The target is a phage tail protein from Eubacteriales.

Target sequence: MAFTTYGSTQVLSGLIGKGSGPLSNCYIALSTTAPNADGTNFTEPLTSAGYARSIIGLSGTSATQVMSSPSGGATSNTSIIFFPEATASWGTVTHFGLFTSASGGNLVLYGTLTNPIAVAANYVPLFRVGNFSLTLS

Starting minibinder sequence: QIFDNSQRFKLPNGSTVYVEEDGDKLYLYYLKDGEWVQIEYDDIPDEDPRLLLIKREGNDFYLKFPNQ

In silico complex, binder last:
């Protein structure tokens, strides 16, 4: 995985006491293209095809999706992370990203999925427990 | 409760699928004609970040793996 310029700046700002504090929630997104470090070229499936980002962190009922307390510079999901059911093709997703908001916001980090995956209508994408991990070394 | 460790996913058509992980196994549960269907999956690849798919086919649900 890689941090965007925005993400790296937020991490460094937090470390030297110039940050705005931790996020309450993060939003996992999928891209059909390889993102750039400046946060551009993150191409999400259409919302008209049923796509929405998946929330992790503090939440209402749907956000029981959480990450482990970081240990050894690593964290992973301790609950299954669900995306909505596709109502039309999402295309082939190749990358993941972490955003600050459910829509819009800033791309914090991104990475390559283990496999490109074609998401057809009536498919529900998910990460099983432990299959979404973040490591900082 | 038979779904204490399961996570519920409600589909737009009103169907609900429950997903439970127990060790290296993953279970799908859903109602079909008033009866619970259970499907067990073993040997699921756990390489991260691995995205999996649940496919809805009519009133049935299946787990799909990339490249299978």
């Amino acid at each position: 995985m890689a941090f965007t310029t925005y993400g790296s700046t937020q991490v460094l700002s937090g470390l030297i006491g110039k940050g705005s504090g931790p996020l309450s929630n993060c939003y996992i997104a999928l891209s059909t293209t390889a993102p750039n470090a400046d946060g551009t070229n993150f191409t999400e499936p259409l919302t008209s095809a049923g796509y929405a980002r998946s929330i992790i962190g503090l939440s209402g009922t749907s956000a029981t999706q959480v990450m482990s307390s970081p240990s050894g510079g690593a964290t992973s999901n301790t609950s299954i992370i669900f995306f909505p059911e596709a109502t039309a093709s999402w295309g082939t997703v190749t990358h993941f990203g972490l955003f600050t908001s459910a829509s819009g916001g800033n791309l914090v980090l991104y990475g390559t999925l283990t496999n490109p995956i074609a998401v057809a209508a009536n498919y529900v994408p998910l990460f099983r427990v432990g299959n979404f991990s973040l490591t900082l070394s | 409760q038979i779904f204490d460790n399961s996570q519920r996913f409600k589909l737009p058509n009103g169907s609900t699928v429950y997903v439970e992980e127990d060790g290296d196994k993953l279970y799908l549960y859903y109602l079909k004609d008033g009866e619970w269907v259970q499907i067990e999956y073993d040997d699921i690849p756990d390489e991260d970040p691995r995205l999996l798919l649940i496919k809805r086919e009519g009133n049935d649900f299946y787990l799909k793996f990339p490249n299978q």

All structures and binding effects described here are computational predictions, not measurements.

## Round 1: R56Q

The binder's Arg56, on its fifth strand, forms a salt bridge with target Glu85 and a backbone hydrogen bond with target Asn122. Is R56Q beneficial, detrimental or neutral?

Strongly detrimental, by prediction. The variant has no reliable placement on the target, so there are no new contacts to inspect. Glutamine is shorter and uncharged, which makes the missing salt bridge a plausible cause.

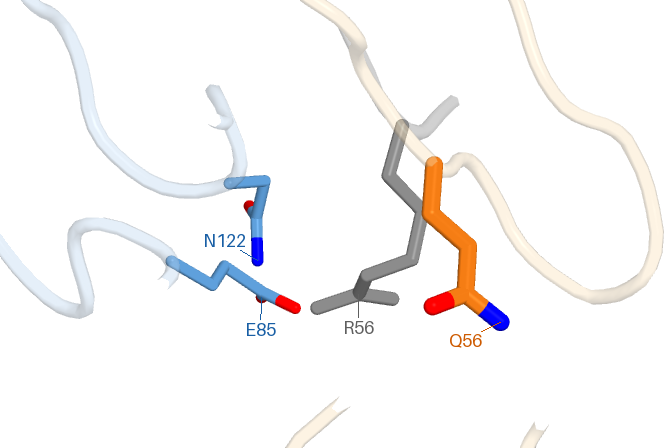
R56Q, with the old side chain in gray, the new one in orange, and target Glu85 and Asn122 in blue. Dashes in these pictures mark polar contacts in a single prediction; the text goes by what most predictions agree on, which may be fewer bonds.

## Round 2: R56N

Back on the starting design, would R56N, placing asparagine opposite target Glu85 and Asn122, be a gain or a loss?

A large predicted loss, again without a trustworthy bound structure. Asparagine is neutral and shorter still, suggesting that polarity alone cannot stand in for arginine.

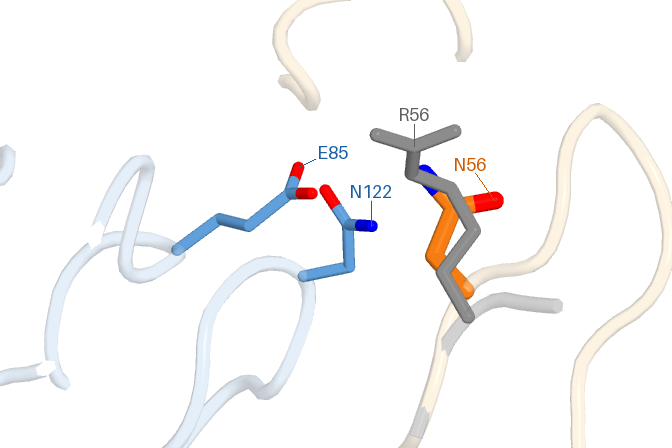
R56N beside target Glu85 and Asn122.

## Round 3: L52I

Binder Leu52, also on the fifth strand, pairs its backbone with target Leu126 and rests against both Leu126 and Arg128. Is binding preserved, improved or reduced after L52I?

Predicted binding improves, and this becomes the best design so far. Isoleucine makes the same contacts, so they do not explain the gain. Its beta-branched side chain generally favors strands and may steady the pairing.

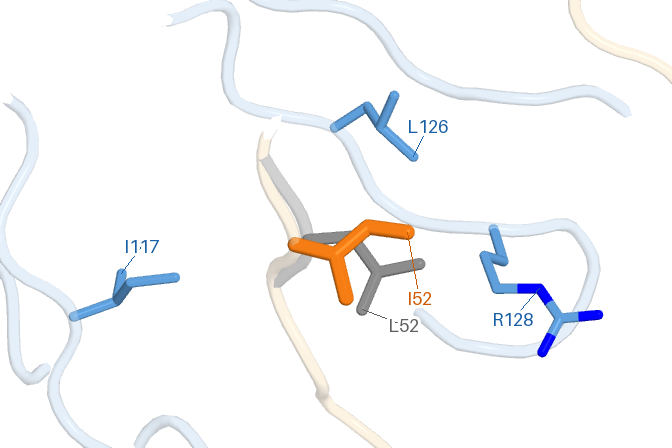
L52I with target Ile117, Leu126 and Arg128.

## Round 4: P66A

Pro66, in a loop near the binder's end, leans on target Ile117. Does P66A make a weaker binder?

Yes, it is predicted to be weaker, and proline stays. Alanine still touches Ile117, and binder Asp48 gains a backbone hydrogen bond to target Thr114. The contacts offer no clear explanation, though losing proline's ring may loosen the loop.

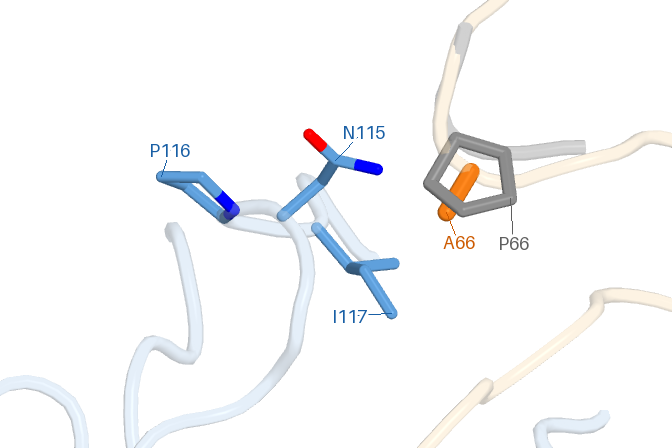
P66A near target Asn115, Pro116 and Ile117.

## Round 5: E21W

On the binder's second strand, Glu21 forms a salt bridge with target Arg128 and a hydrogen bond to the backbone of target Val129. What is the expected effect of E21W?

It is expected to diminish binding. Tryptophan lies against Arg128 but makes neither polar interaction, and the binder's first strand loses contacts with target Ile80, Pro84 and Glu85. A large ring seems a poor substitute for a carboxylate that can both balance a charge and accept a hydrogen bond.

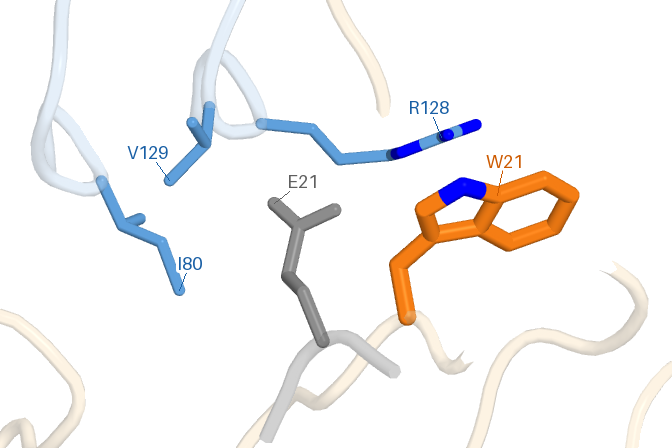
E21W with target Ile80, Arg128 and Val129.

## Round 6: E47Q

Glu47 sits in the binder loop leading into the fifth strand and touches target Thr114. Would you call E47Q beneficial, detrimental or neutral?

Neutral in the prediction, so it is not carried forward. Gln47 keeps the contact, both it and binder Asp48 gain backbone hydrogen bonds to Thr114, and binder Glu21 reaches target Ile80. The negative charge appears dispensable here, and extra contacts need not mean a better design.

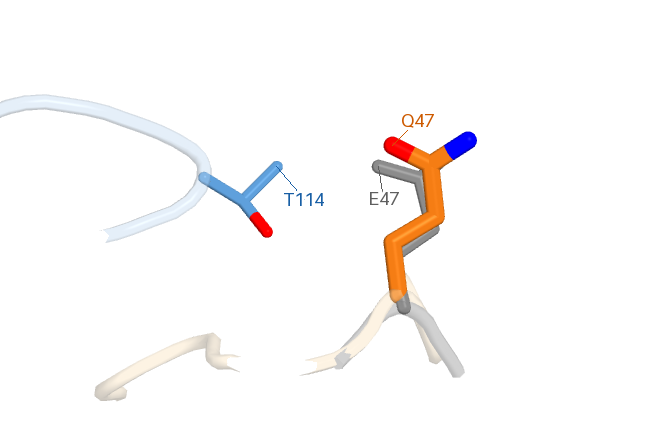
E47Q next to target Thr114.

## Round 7: Q7W

Gln7, on the binder's first strand, lies against target Ser79, Ile80 and Phe82 and hydrogen bonds to the Ile80 backbone. Would Q7W be a gain or a loss?

A predicted loss. Tryptophan keeps those neighbors but not the hydrogen bond. Binder Phe9 and Leu11 also lose contacts along target Phe83 to Glu85, although binder Arg50 gains some elsewhere. The bulky ring may keep the first strand from seating properly.

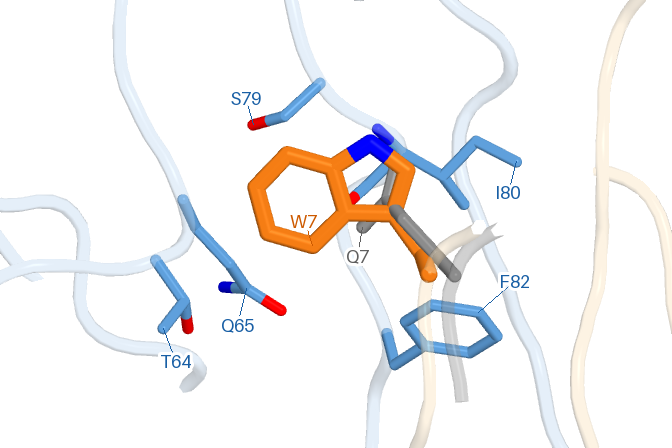
Q7W among target Thr64, Gln65, Ser79, Ile80 and Phe82.

## Round 8: R56K

R56K puts a different positive side chain where the binder's arginine pairs with target Glu85 and touches Asn122. Is binding preserved, improved or reduced?

Computed binding is sharply reduced. Lysine retains the backbone hydrogen bond with Asn122 but loses the packing there and the salt bridge. Charge is apparently not enough: the site may need arginine's reach and its broad, flat guanidinium group.

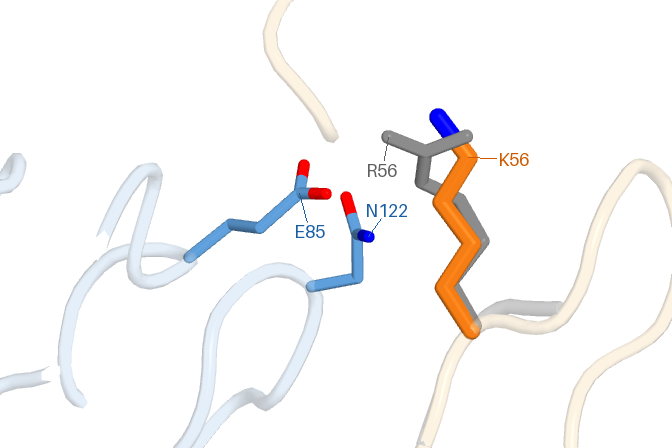
R56K beside target Glu85 and Asn122.

## Round 9: P49D

Pro49, in the loop before the binder's fifth strand, touches target Phe96 and bonds through its backbone to target Thr114. Does P49D weaken the binder?

No, it is predicted to be stronger, and Asp49 joins Ile52 in the best design so far. Aspartate keeps both partners and adds a backbone hydrogen bond with target Asn131. Binder Pro45 and Glu47 also gain backbone hydrogen bonds, to target Arg128 and Asn131 respectively. Unlike proline, aspartate has a backbone NH and more freedom to turn, which may let the loop settle against the target.

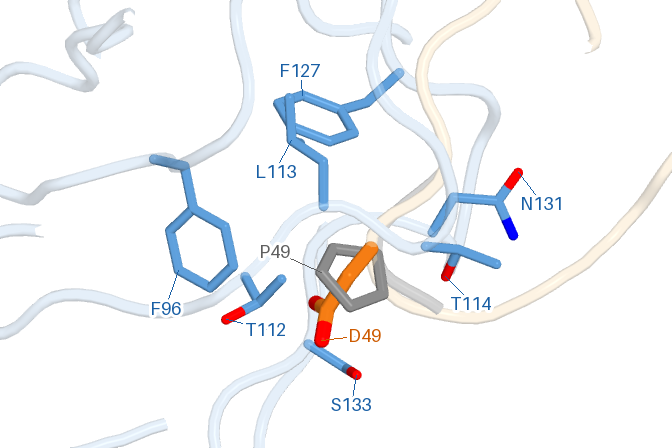
P49D with nearby target residues, including Phe96, Thr114 and Asn131.

## Round 10: E47K and I52L

Binder Glu47 now has a backbone hydrogen bond to target Asn131, while Ile52 sits against target Leu126 and Arg128. What should we expect from reversing the charge with E47K and restoring leucine with I52L?

Binding is expected to fall substantially. Leu52 keeps the same partners, but Lys47 only grazes Asn131, and binder Pro45 and Asp46 lose hydrogen bonds to the target. Undoing the helpful L52I may add to a disturbed loop, but the effects cannot be separated.

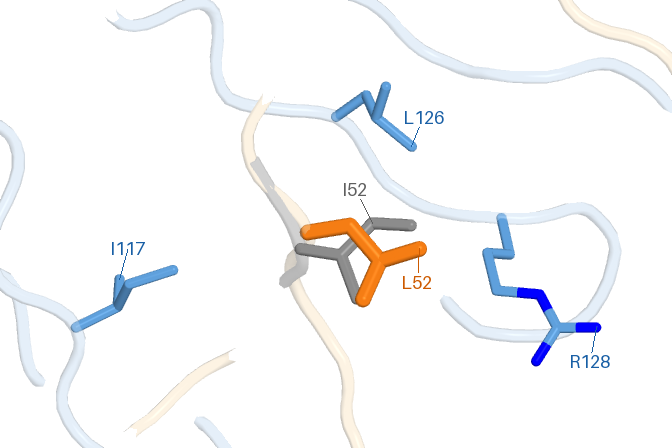
I52L with target Ile117, Leu126 and Arg128.

## Round 11: I44Q and E47H

Within that binder loop, Ile44 rests on target Arg128 and Glu47 bonds to target Asn131. Are I44Q and E47H together beneficial, detrimental or neutral?

Highly detrimental, as modelled. Neither new residue keeps a consistent hold on the target. Binder Pro45 and Asp46 lose their hydrogen bonds, while Asp49 gains others but leaves target Phe96. The loop seems to rearrange unfavorably, and either replacement could be responsible.

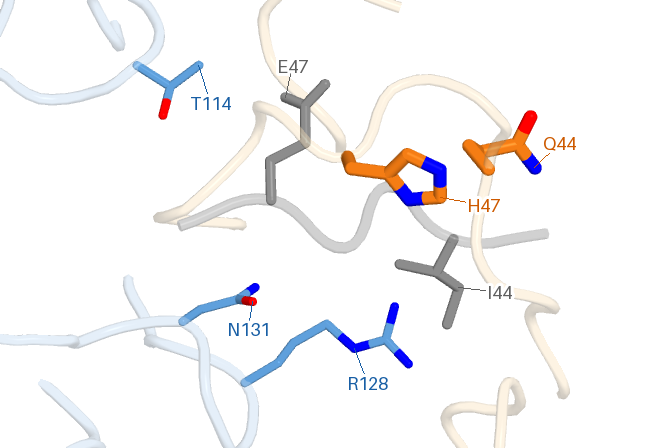
I44Q and E47H near target Thr114, Arg128 and Asn131.

## Round 12: L51M and R56H

Just before the fifth strand, binder Leu51 fills a hydrophobic pocket formed by target Leu30, Phe83, Leu113, Ile117, Pro125, Leu126 and Phe127. Binder Arg56 holds target Glu85 and Asn122. Would L51M with R56H be a gain or a loss?

A heavy loss in predicted binding. The binder adopts a different position, in which neither new residue steadily touches the target. Given the earlier results at position 56, the shorter, mostly neutral histidine is a reasonable suspect, though methionine may contribute.

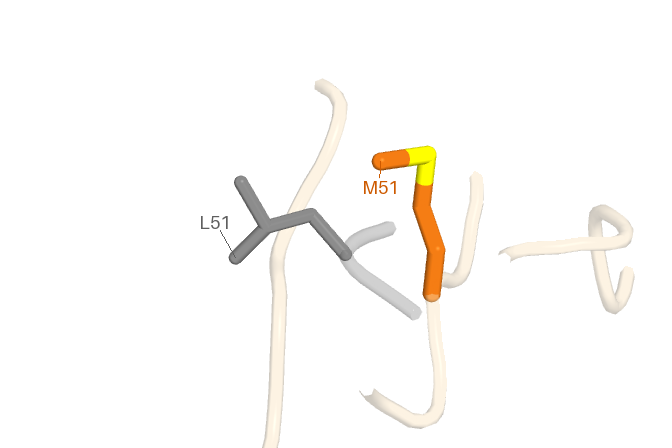
L51M with the old binder overlaid on the new pose, where no target residue is near enough to draw.

## Round 13: R50Y and R56Y

The binder's loop residue Arg50 only brushes the target, around Thr114 and Asn131, whereas Arg56 makes the salt bridge to target Glu85. Is binding preserved, improved or reduced after R50Y and R56Y?

Greatly reduced in the prediction, which finds no convincing way to dock the variant. Tyrosine cannot supply the salt bridge, which might be explanation enough. The effect of R50Y alone remains unknown.

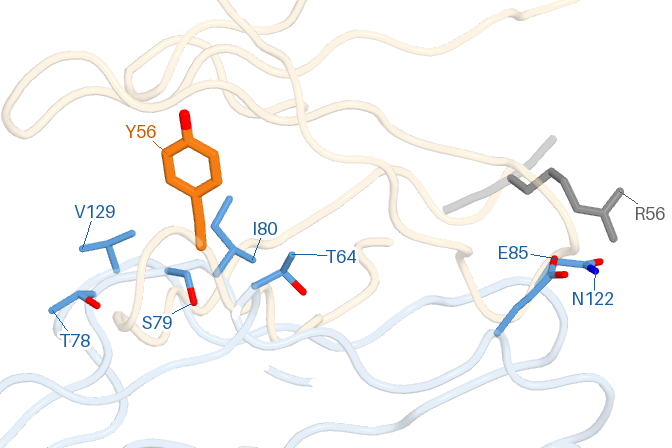
R56Y with the variant overlaid on the earlier design's pose, showing target residues including Glu85 and Asn122.

## Round 14: F9V and L51N

On the binder's first strand, Phe9 covers target Phe82, Phe83, Pro84 and Val124, while binder Leu51 occupies the hydrophobic pocket. Do F9V and L51N make a weaker binder?

Yes, the pair is predicted to weaken it. Val9 reaches only Phe82. Asn51 hydrogen bonds to the backbone of target Asn115 but keeps just Ile117 from the pocket. Both replacements give up nonpolar packing, so either or both may account for the decline.

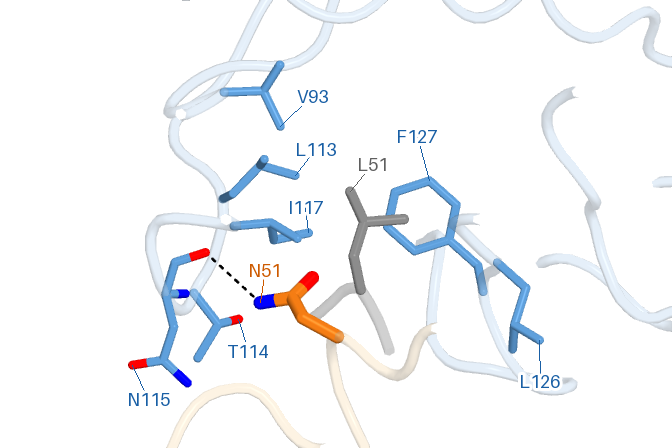
L51N with surrounding target residues, including Leu113, Asn115, Ile117 and Phe127.

## Round 15: P45S and L51F

Binder Pro45 makes a backbone hydrogen bond from the loop to target Arg128, and Leu51 sits in the pocket around target Ile117. What is the expected effect of P45S with L51F?

They are expected to diminish binding. Phe51 touches the same pocket residues as leucine, but Ser45 has no lasting target contact, and binder Asp46 and Glu47 lose their bonds to target Asn131. Serine may loosen the loop, or the larger ring may displace it.

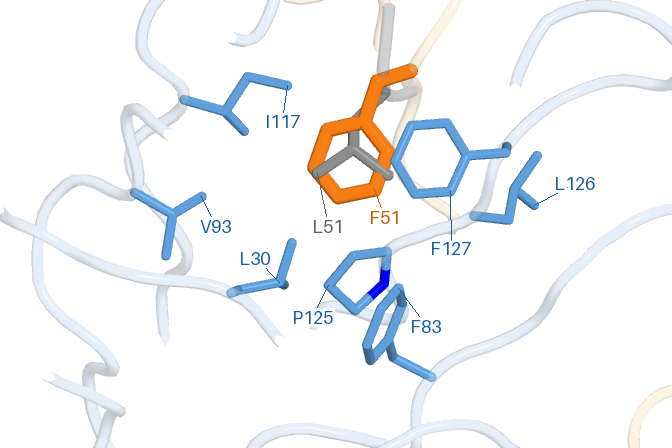
L51F among target residues including Leu30, Phe83, Ile117 and Phe127.

## Round 16: Q7R

Binder Gln7 still meets target Ser79, Ile80 and Phe82, with its hydrogen bond to the Ile80 backbone. Is Q7R beneficial, detrimental or neutral?

It is predicted to be severely detrimental. Arg7 leaves that patch and touches target Tyr123 instead, while binder Phe9, Leu11 and Glu21 all lose contacts. As with tryptophan, a larger side chain loses the hydrogen bond, suggesting that glutamine's fit helps align the binder.

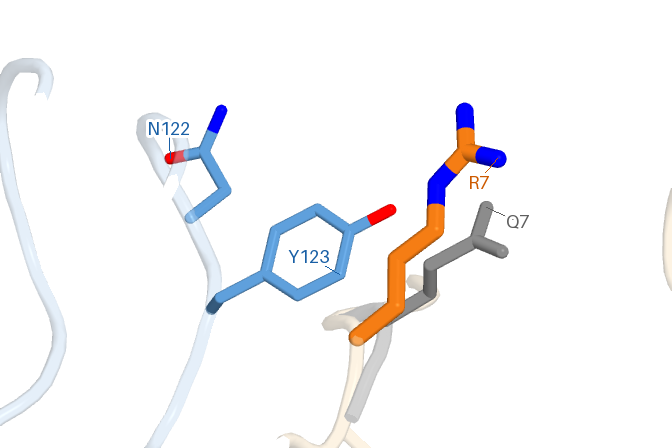
Q7R near target Asn122 and Tyr123, with the old binder overlaid on the new pose.

## Round 17: K55N

Lys55, on the binder's fifth strand, lies against target Tyr123. Would K55N be a gain or a loss?

A large computed loss, with no dependable bound arrangement to examine. Lysine's long carbon chain can rest along an aromatic ring. Asparagine is shorter and less inclined to form strands, so both packing and strand shape may suffer.

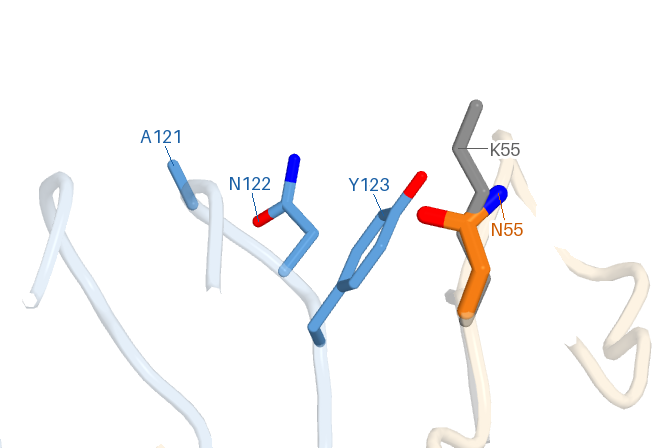
K55N beside target Ala121, Asn122 and Tyr123.

## Round 18: L11F and L53M

Leu11, on the binder's first strand, touches target Glu85. Leu53, on its fifth, meets target Ile117, Tyr123 and Pro125. Is binding preserved, improved or reduced following L11F and L53M?

Predicted binding improves, and both replacements are kept. Each retains its old partners, with Phe11 adding target Val124 and Met53 adding target Val119 and Val124. Wider nonpolar coverage probably outweighs the contacts lost elsewhere, such as binder Leu51 with target Phe83, though neither replacement can take the credit alone.

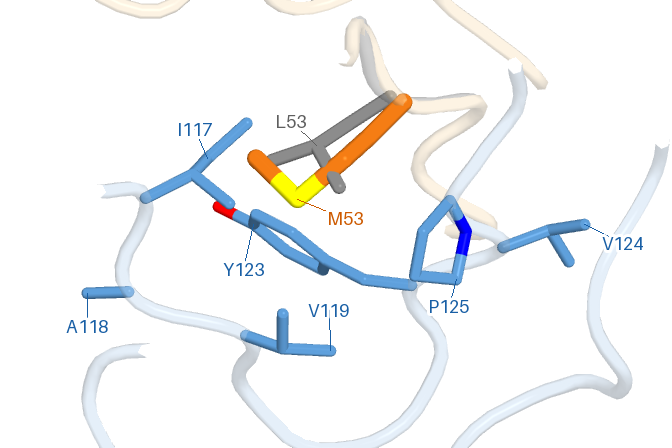
L53M with target Ile117, Ala118, Val119, Tyr123, Val124 and Pro125.

## What this target wants

The best design overall carries L11F, P49D, L52I and L53M. It is predicted to bind far better than the starting design, with a confidently modelled interface.

Final sequence: QIFDNSQRFKFPNGSTVYVEEDGDKLYLYYLKDGEWVQIEYDDIPDEDDRLIMIKREGNDFYLKFPNQ

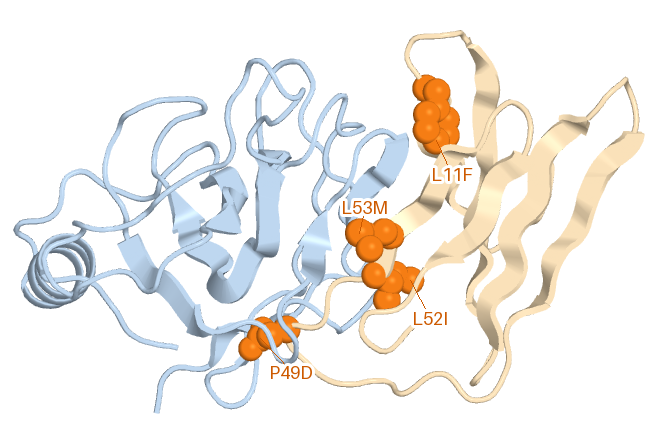
The final complex, with the target in pale blue, the binder in pale orange, and side chains changed from the start as orange spheres.

The predictions favor a binder strand that pairs, through the backbones of positions 52, 54 and 56, with target Leu126, Val124 and Asn122. Along it, they prefer beta-branched isoleucine to leucine at 52, a long lysine at 55 against target Tyr123, and arginine at 56 to reach target Glu85.

They also favor broad hydrophobic contact around that strand. Binder Leu51 fills the target's pocket, Phe9 covers target Phe82 and Val124, and Phe11 and Met53, tested only together, extend the packing.

At the edges, the preferred binder side chains are polar: Gln7 for the backbone of target Ile80, and Glu21 for target Arg128 and the Val129 backbone. In the loop, aspartate does better than proline at 49, probably through backbone hydrogen bonding.

The clearest thing to avoid is replacing binder Arg56, since every variant without it is predicted to bind far worse, even with lysine. The predictions also argue against bulky residues at 7 and 21, asparagine at 55 and alanine at 66. Less certainly, because the evidence comes from paired replacements, they discourage giving up nonpolar packing at 9 and 51 or disturbing the loop's hydrogen bonds to target Arg128 and Asn131.